# Antibody Fv variants against a class I glutamine amidotransferase

Target, glutamine amidotransferase, class I: MAGEIPLLGVCLGHQAVCEVYGGTVTYAKALMHGKTSRAEVVGRHPLFTGMPDCFDVGRYHSLAVAPETLPNELEVLAVADDGEIMAVGHKEKAVYGLQFHPESILTPNGPDIIRNFLRM

Starting Fv: VH: QVQLVQSGAEVKKPGSSVKVSCKASGYTFTEYSISWVRQAPGQGLEWMGRILLLYRIINYAQKFQGRVTITADKSTSTAYMELSSLRSEDTAVYYCARSLSPGLYRTPLAYWGQGTTVTVSS VL: QSVLTQPPSASGTPGQRVTISCSGSSSIREETPINWYQQLPGTAPKLLIYDNNKRPRGVPDRFSGSKSGTSASLAISGLQSEDEADYYCAAAIGPEGLIVFGGGIKLTVL

Predicted structure:
Amino acid sequence: MAGEIPLLGVCLGHQAVCEVYGGTVTYAKALMHGKTSRAEVVGRHPLFTGMPDCFDVGRYHSLAVAPETLPNELEVLAVADDGEIMAVGHKEKAVYGLQFHPESILTPNGPDIIRNFLRM
Amino acid sequence: QVQLVQSGAEVKKPGSSVKVSCKASGYTFTEYSISWVRQAPGQGLEWMGRILLLYRIINYAQKFQGRVTITADKSTSTAYMELSSLRSEDTAVYYCARSLSPGLYRTPLAYWGQGTTVTVSS
Amino acid sequence: QSVLTQPPSASGTPGQRVTISCSGSSSIREETPINWYQQLPGTAPKLLIYDNNKRPRGVPDRFSGSKSGTSASLAISGLQSEDEADYYCAAAIGPEGLIVFGGGIKLTVL
């Protein structure tokens, strides 16, 4: 189904997107059980239109994609201050992943990201 | 100890290219960005671009877009900056510098190489 | 217009407090961190202050930074002759995190 309709994977879905294209999911640098991190956008991307360059994200995960295994089809769209990948996008298809939870109260800008995705 | 050791001074003719190397040691090379910064005689600092292998990020300052190529070889822990179509105005000391924090590329430049003098003269 | 503007020079006498300014254009937002670099004559730059007011290890506490709105200041208390150097403010701007430097300020210790 990837590439036939727009797809946004959240948390486990983000990890699944990375694995489908050949990435490796392993233990994250730190266990995140309802914690806030500071994330930075990487370059200009429609998913983060109108967002500040840095924003808080709510994280609820013990696994993350190993950055050195990220497939060539995917590009990094955001990173957290601990160095974990927080967002990926497919270079050609409308397939995206967020390691953080845009619906969380710990992600104040989350609704803007969802709105951006729906308008793409 | 974090160290950045750059290649030696170069004298180049206008229209040619120069490639400066920056050998890194004392840290996990792929996890930190390497920036290139130049300084013409008596002038200020000018950021040229950066590379961060972990996320496959390469960014160039607009002024150098199209003339600068930044690469890295993880097997030798060496970053490179190549500047083409040299002019006399490109005479400067060229520095490589490593970011402060791993995985973050917009953090400040904490460790600097010794600098490489490039002189462009006819 | 420059993204970060610094006066070209400043001076002070040993033991005094001197403040070095850095003015940001509209490209510098209130949340944009400002960093400071010291460059002693004939040497590579050294990170002096980061994230507006934080000191790396080995930087004496007589160096301090602050930011108000889009303007930043570096203060040096107990000025010493070895503080004679060029000082640059810098920031990473935009979603691509492009680094810009101020024009630099030459501090003379009289």
């Amino acid at each position: 189904m990837a590439g036939e309709i727009p797809l946004l994977g959240v948390c486990l879905g983000h990890q699944a997107v990375c694995e489908v294209y050949g990435g490796t999911v392993t233990y994250a640098k730190a266990l995140m059980h309802g914690k806030t991190s500071r994330a930075e956008v990487v370059g200009r991307h429609p998913l983060f239109t109108g967002m500040p360059d840095c924003f808080d994200v709510g994280r609820y995960h013990s696994l993350a994609v190993a950055p050195e295994t990220l497939p060539n089809e995917l590009e990094v769209l955001a990173v957290a201050d601990d160095g974990e990948i927080m967002a990926v996008g497919h270079k050609e298809k409308a397939v995206y992943g967020l390691q953080f939870h845009p619906e969380s109260i710990l992600t104040p800008n989350g609704p803007d990201i969802i709105r951006n995705f729906l308008r793409m | 100890q974090v160290q950045l050791v750059q290649s030696g001074a170069e004298v180049k003719k206008p229209g040619s290219s120069v490639k400066v190397s920056c050998k890194a040691s004392g840290y996990t090379f792929t996890e930190y960005s390497i920036s290139w910064v130049r300084q013409a005689p008596g002038q200020g600092l000018e950021w040229m671009g950066r590379i961060l292998l972990l996320y496959r990020i390469i960014n160039y300052a607009q002024k150098f877009q199209g003339r600068v190529t930044i690469t890295a070889d993880k097997s030798t822990s060496t970053a490179y900056m190549e500047l083409s179509s040299l002019r006399s105005e490109d005479t400067a000391v060229y520095y490589c510098a490593r970011s402060l924090s791993p995985g973050l590329y917009r953090t400040p430049l904490a460790y600097w190489g010794q600098g490489t003098t490039v002189t462009v003269s006819s | 217009q420059s993204v970060l503007t610094q006066p070209p020079s400043a001076s002070g006498t040993p033991g005094q407090r001197v403040t070095i300014s850095c003015s940001g254009s509209s490209s510098i937002r209130e949340e944009t961190p400002i960093n400071w670099y010291q460059q002693l004559p004939g040497t590579a730059p050294k990170l002096l202050i980061y994230d507006n007011n934080k000191r790396p290890r080995g930087v004496p506490d007589r160096f301090s930074g602050s930011k108000s709105g889009t303007s930043a200041s570096l203060a040096i208390s107990g000025l010493q002759s070895e503080d004679e150097a060029d000082y640059y403010c810098a920031a990473a701007i935009g979603p691509e995190g492009l680094i810009v430097f101020g024009g630099g300020i030459k501090l003379t210790v009289l």

The site on the target comprises strand residues E40, V41, C54, L74, V76, V79 and A80, helical residues P67 and E68, and loop residues K29, V42, G43, R44, M51, P52, D53, L70, P71, N72, D81, D82, G83 and I85. It mixes aliphatic side chains with charged ones, and acids outnumber bases.

HC and LC denote the binder's heavy and light chains, each numbered sequentially and not by an antibody scheme. Every step modifies the incumbent, the best design up to that point, and is compared with it. All structures and shifts in binding described here are computed, and none is measured.

## CDR-H2 and CDR-L3

Step 1 introduces HC Y55R in CDR-H2, and computed binding goes down. An aromatic ring gives way to a flexible, positively charged side chain. Neither the starting Fv nor the variant can be placed reliably on the target, so no particular contact accounts for the decline.

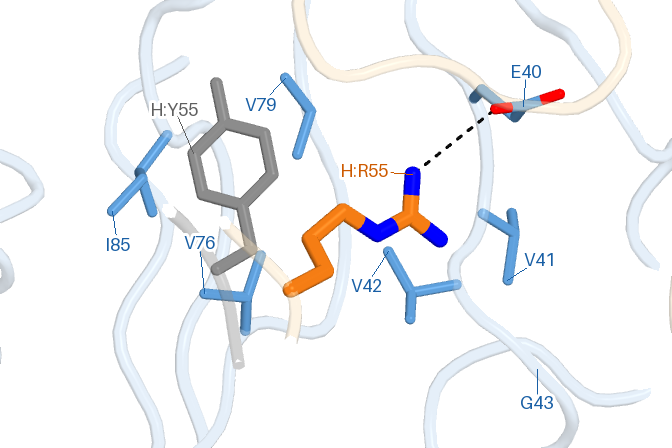
HC Y55R is shown with target E40 to G43, V76, V79 and I85, with the old side chain in gray, the new one in orange and target residues in blue. Only one of the repeated predictions is pictured each time, with dashes for its possible hydrogen bonds; the text goes by what most predictions agree on, which may be fewer bonds.

With LC G94H in CDR-L3, step 2 leaves predicted affinity about where it was. The variant does have a defined position on the target, in which the histidine lies against target D53 and forms a hydrogen bond with it. Histidine is a reasonable partner for a carboxylate, but an exposed hydrogen bond may do little more than replace those made with water. The change is not retained.

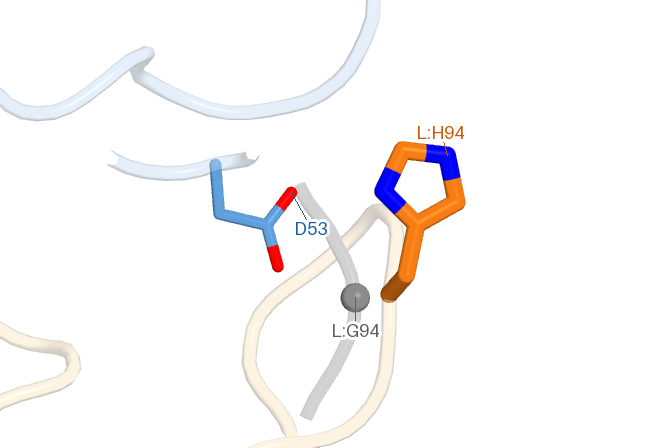
LC G94H is shown beside target D53.

Step 3, HC Y55D, gives a design that is less likely to bind, by the model. Its placement is too uncertain for contacts to be read. Since a positive and a negative residue both fare worse than tyrosine, the position may prefer a neutral or aromatic side chain.

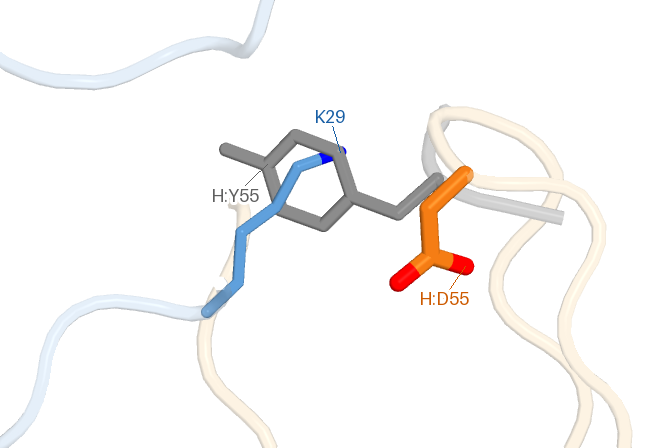
HC Y55D is shown with target K29, the old binder being laid onto the new pose.

## The heavy-chain loops H2 and H3

In step 4, HC G103D in CDR-H3 lowers predicted affinity. Aspartate restricts the backbone more than glycine does and brings negative charge toward a site already rich in acids. Either could be unfavorable, though there is no dependable model of the complex to distinguish them.

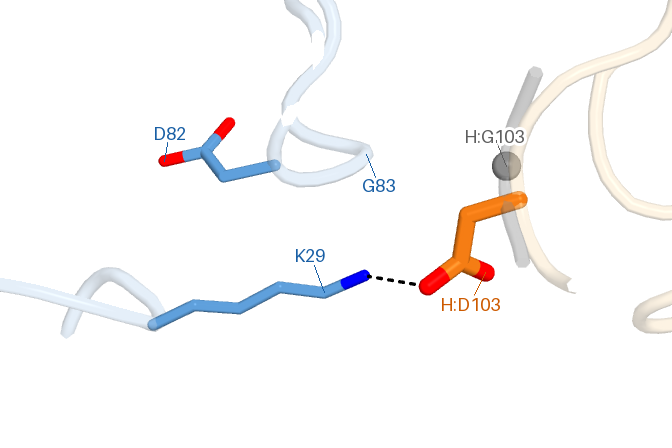
HC G103D is shown with target K29, D82 and G83.

Step 5 combines HC Y55F + HC R56I, and computed binding again goes down. The pair removes the tyrosine hydroxyl and the arginine's charged group, leaving this part of CDR-H2 more hydrophobic and less able to form hydrogen bonds. The binding geometry remains unresolved, and the decline cannot be assigned to either change.

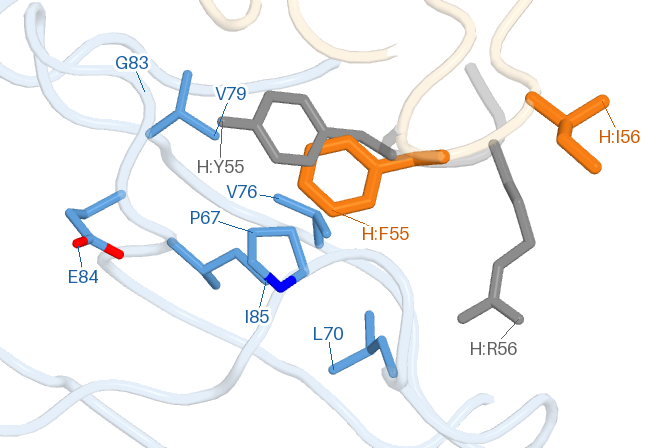
HC Y55F + HC R56I is shown with target P67, L70, V76, V79, G83, E84 and I85.

For HC Y55T + HC R106Y, in step 6, predicted affinity is lower. CDR-H2 trades a ring for a short, branched side chain, while CDR-H3 trades a positive charge for a ring. No trustworthy contacts are available to separate these effects, and the starting Fv remains the incumbent.

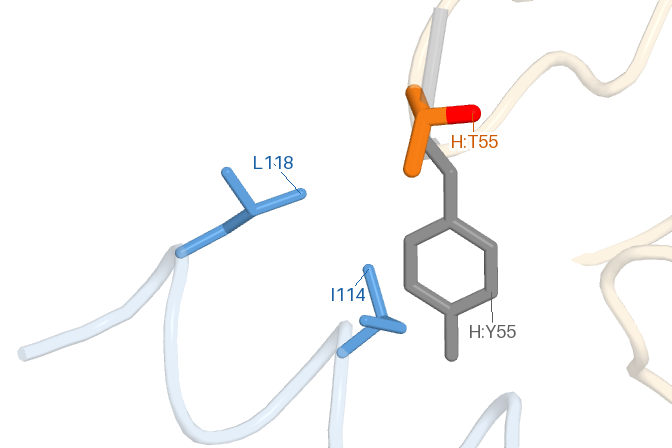
HC Y55T is shown with target I114 and L118, the old binder being laid onto the new pose.

Step 7 makes HC G103F, and computed binding goes up by a large margin. The Fv now adopts a well-defined position, with the phenylalanine resting against target D82 and G83. Because glycine has no side chain, target G83 leaves backbone accessible to a flat ring. Covering that surface plausibly anchors CDR-H3 in a way that the original HC G103 cannot, whereas the aspartate of step 4 would put a like charge near target D82.

HC G103F is carried forward, and the new incumbent shows how other residues engage. HC Y55 sits among target P67, V76, V79 and I85 and forms a hydrogen bond with the backbone of target G83. Such nonpolar surroundings offer a likely reason why charged residues at HC position 55 fare poorly.

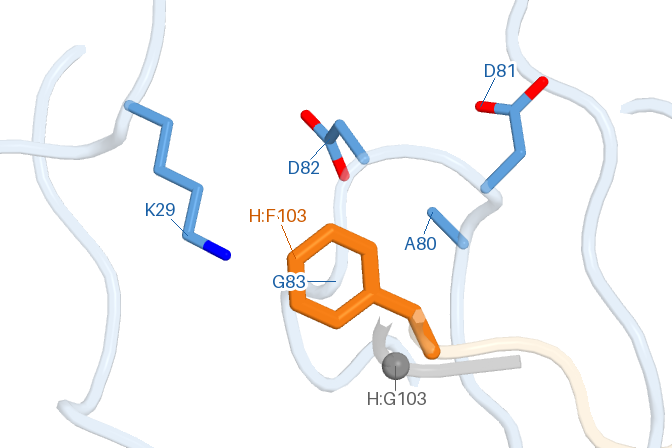
HC G103F is shown with target K29 and A80 to G83.

After HC R56V + HC R106L, step 8, the Fv is far less likely to bind, by the model. In the incumbent, HC R56 forms hydrogen bonds with target N72 and the backbone of target L70, while HC R106 lies against target E40 and D53 and makes salt bridges with both. Valine and leucine side chains can supply none of these polar interactions, and the variant no longer settles into a clear position. This step alone does not show which arginine matters more.

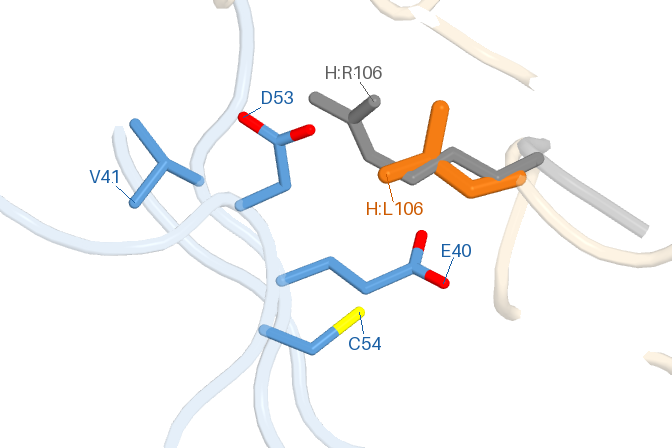
HC R106L is shown with target E40, V41, D53 and C54.

Step 9 pairs HC Y55L + HC R106Y, and predicted affinity is much lower. Leucine keeps HC position 55 hydrophobic but has no hydroxyl for the backbone of target G83. Tyrosine at HC position 106 has no charge for target E40 and D53. The variant's placement is uncertain, and either loss could contribute.

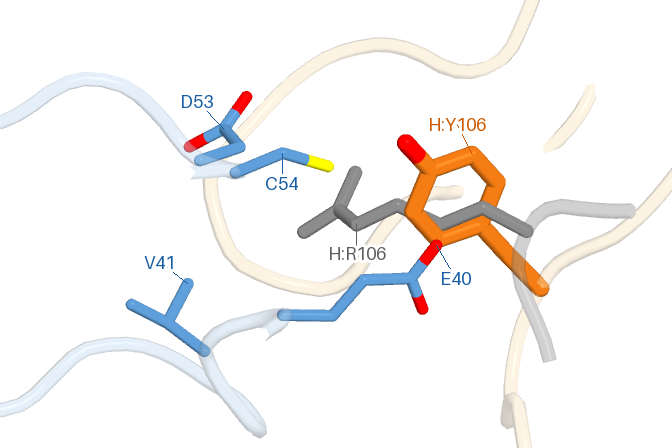
HC R106Y is shown with target E40, V41, D53 and C54, the variant being laid onto the earlier design's pose.

Step 10 makes HC R106Y alone, and computed binding goes down sharply. The defined complex is lost even with HC Y55 and HC R56 intact. A large side chain capable of hydrogen bonding thus seems a poor substitute for a cation between target E40 and D53. This change is enough for a large decline, so step 9 says little about the cost of HC Y55L.

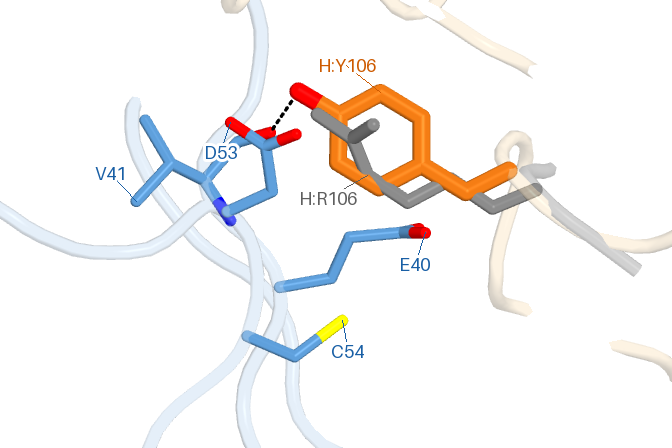
HC R106Y is shown with target E40, V41, D53 and C54.

## CDR-H3 and the target segment from E40 to G43

In step 11, HC P108G gives higher predicted affinity. Neither the proline nor the glycine keeps up a contact with the target, and nearby HC Y105 loses its hydrogen bonds to the backbones of target V41 and G43. The contacts therefore do not explain the gain. One possibility is that exchanging a rigid residue for a flexible one relieves strain in CDR-H3. The change joins HC G103F in the incumbent.

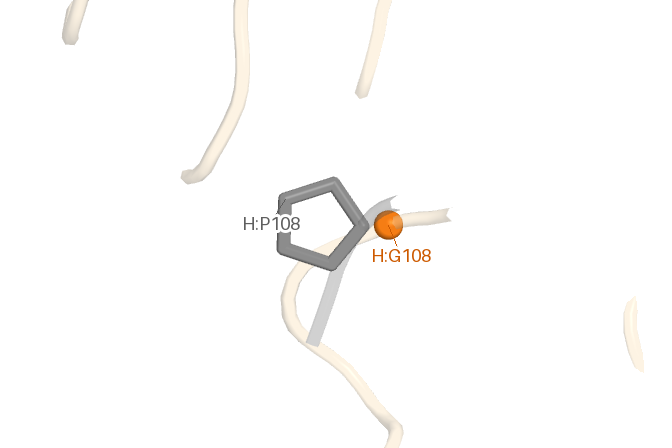
HC P108G is shown with no target residue close enough to be drawn.

HC R106G, step 12, makes the Fv far less likely to bind, by the model. Removing the side chain removes both its packing and its salt bridges with target E40 and D53, and no reliable arrangement of the complex remains. Whatever glycine offers two residues along the loop, it apparently cannot make up for direct interactions here.

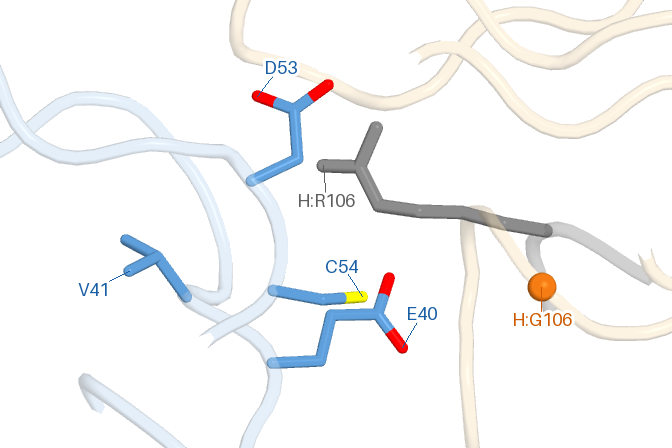
HC R106G is shown with target E40, V41, D53 and C54.

Step 13 introduces HC R106T, and predicted affinity is again far lower. Threonine is polar but short and neutral, so it cannot reproduce the salt bridges to target E40 and D53, and the Fv's position becomes ill defined. Tyrosine, glycine and threonine differ widely in size yet each causes a large decline alone, which suggests a need for arginine's charge, probably together with its reach. The incumbent keeps HC R106.

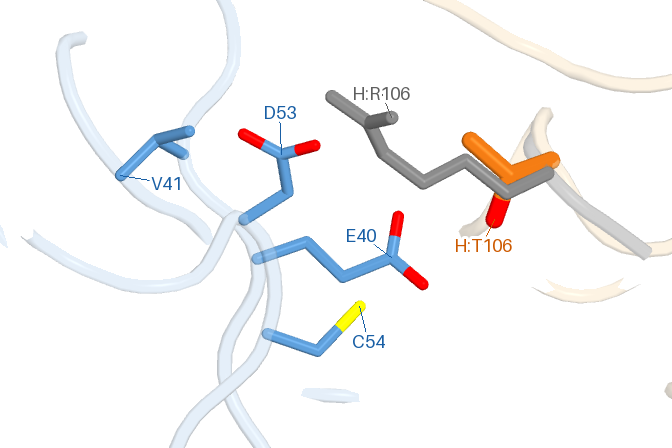
HC R106T is shown with target E40, V41, D53 and C54, the variant being laid onto the earlier design's pose.

With HC Y105I + LC I93Y in step 14, computed binding goes up. HC Y105 only grazes target E40, V41 and V42, whereas the isoleucine fits against target V42 and uses its own backbone to form a hydrogen bond with target E40. LC position 93, in CDR-L3, has no persistent contact with the target before or after.

Neighboring contacts also shift. HC R106 gains packing against target V41 and a hydrogen bond to that residue's backbone, but gives up its salt bridge with target D53. HC L104 loses its packing against target V79, as does LC P95 against target G43. A compact aliphatic residue may seat CDR-H3 better along the target strand, although neither change is tested alone and the light chain could contribute indirectly. Both are carried forward.

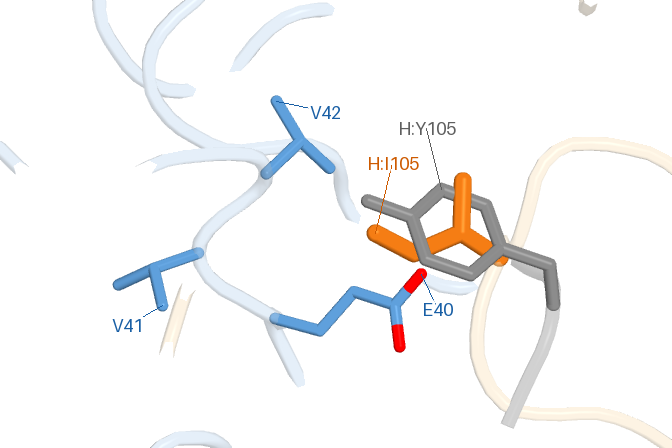
HC Y105I is shown with target E40, V41 and V42.

## CDR-H2 and the target loop from L70 to N72

Step 15 makes HC R56H, and predicted affinity is essentially unchanged. In the incumbent, the arginine forms hydrogen bonds with the backbones of target L70 and P71, while histidine only brushes target L70. Those bonds appear to bring little net benefit, perhaps because they require a flexible side chain to become ordered and shed water. The incumbent stays as it is.

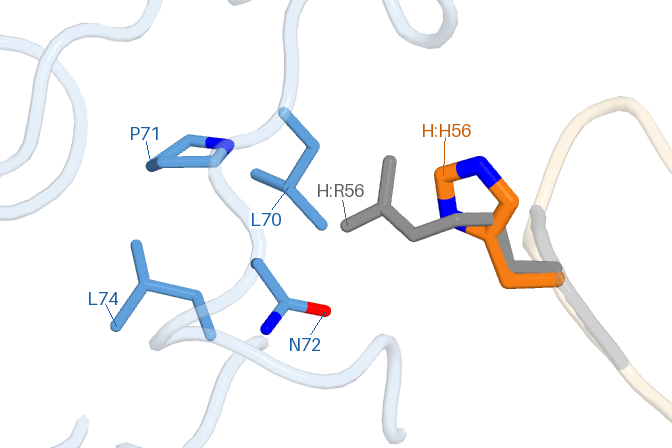
HC R56H is shown with target L70, P71, N72 and L74.

## The interface as a whole

The best design of the series is that of step 14, which carries HC G103F + HC Y105I + HC P108G + LC I93Y. Its predicted affinity is far higher than that of the starting Fv, and its interface is modelled with confidence.

Final Fv: VH: QVQLVQSGAEVKKPGSSVKVSCKASGYTFTEYSISWVRQAPGQGLEWMGRILLLYRIINYAQKFQGRVTITADKSTSTAYMELSSLRSEDTAVYYCARSLSPFLIRTGLAYWGQGTTVTVSS VL: QSVLTQPPSASGTPGQRVTISCSGSSSIREETPINWYQQLPGTAPKLLIYDNNKRPRGVPDRFSGSKSGTSASLAISGLQSEDEADYYCAAAYGPEGLIVFGGGIKLTVL

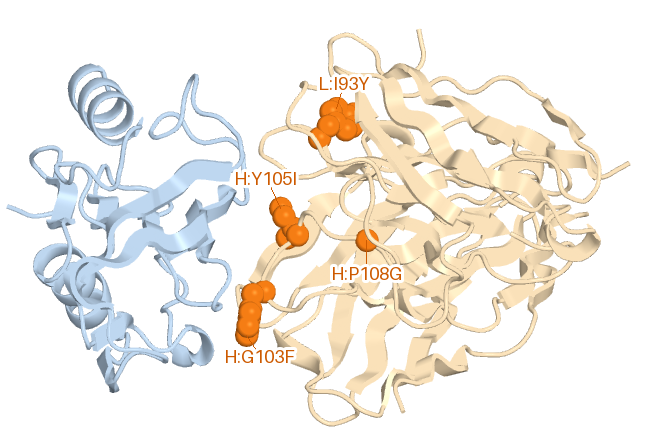
The whole final complex is shown with the target in pale blue, the binder in pale orange and the side chains that differ from the start as orange spheres.

The predictions favor an interface carried mainly by CDR-H3 and CDR-H2. The clearest preferences are for phenylalanine at HC position 103, covering target D82 and G83, and arginine at HC position 106, which pairs with target E40, bonds to the backbone of target V41 and lies against target D53. At HC position 55 they favor tyrosine, which offers both a ring for the patch of target P67, V76, V79 and I85 and a hydroxyl for the backbone of target G83, although only its charged replacements are tested alone.

Glycine is favored over proline at HC position 108, and isoleucine at HC position 105 is supported in combination with LC Y93. HC position 56 and LC position 94 each accept histidine with little predicted effect. Other contacts are present but untested: HC L54 meets target P67, HC I57 meets target V42, and HC L104 meets target E40 and D81. Likewise, LC P95 shares a backbone hydrogen bond with target G43 and rests against target R44, with which LC E96 forms a salt bridge.

The predictions argue against a charge at HC position 55, against glycine or aspartate at HC position 103 and, most strongly, against a neutral replacement for HC R106.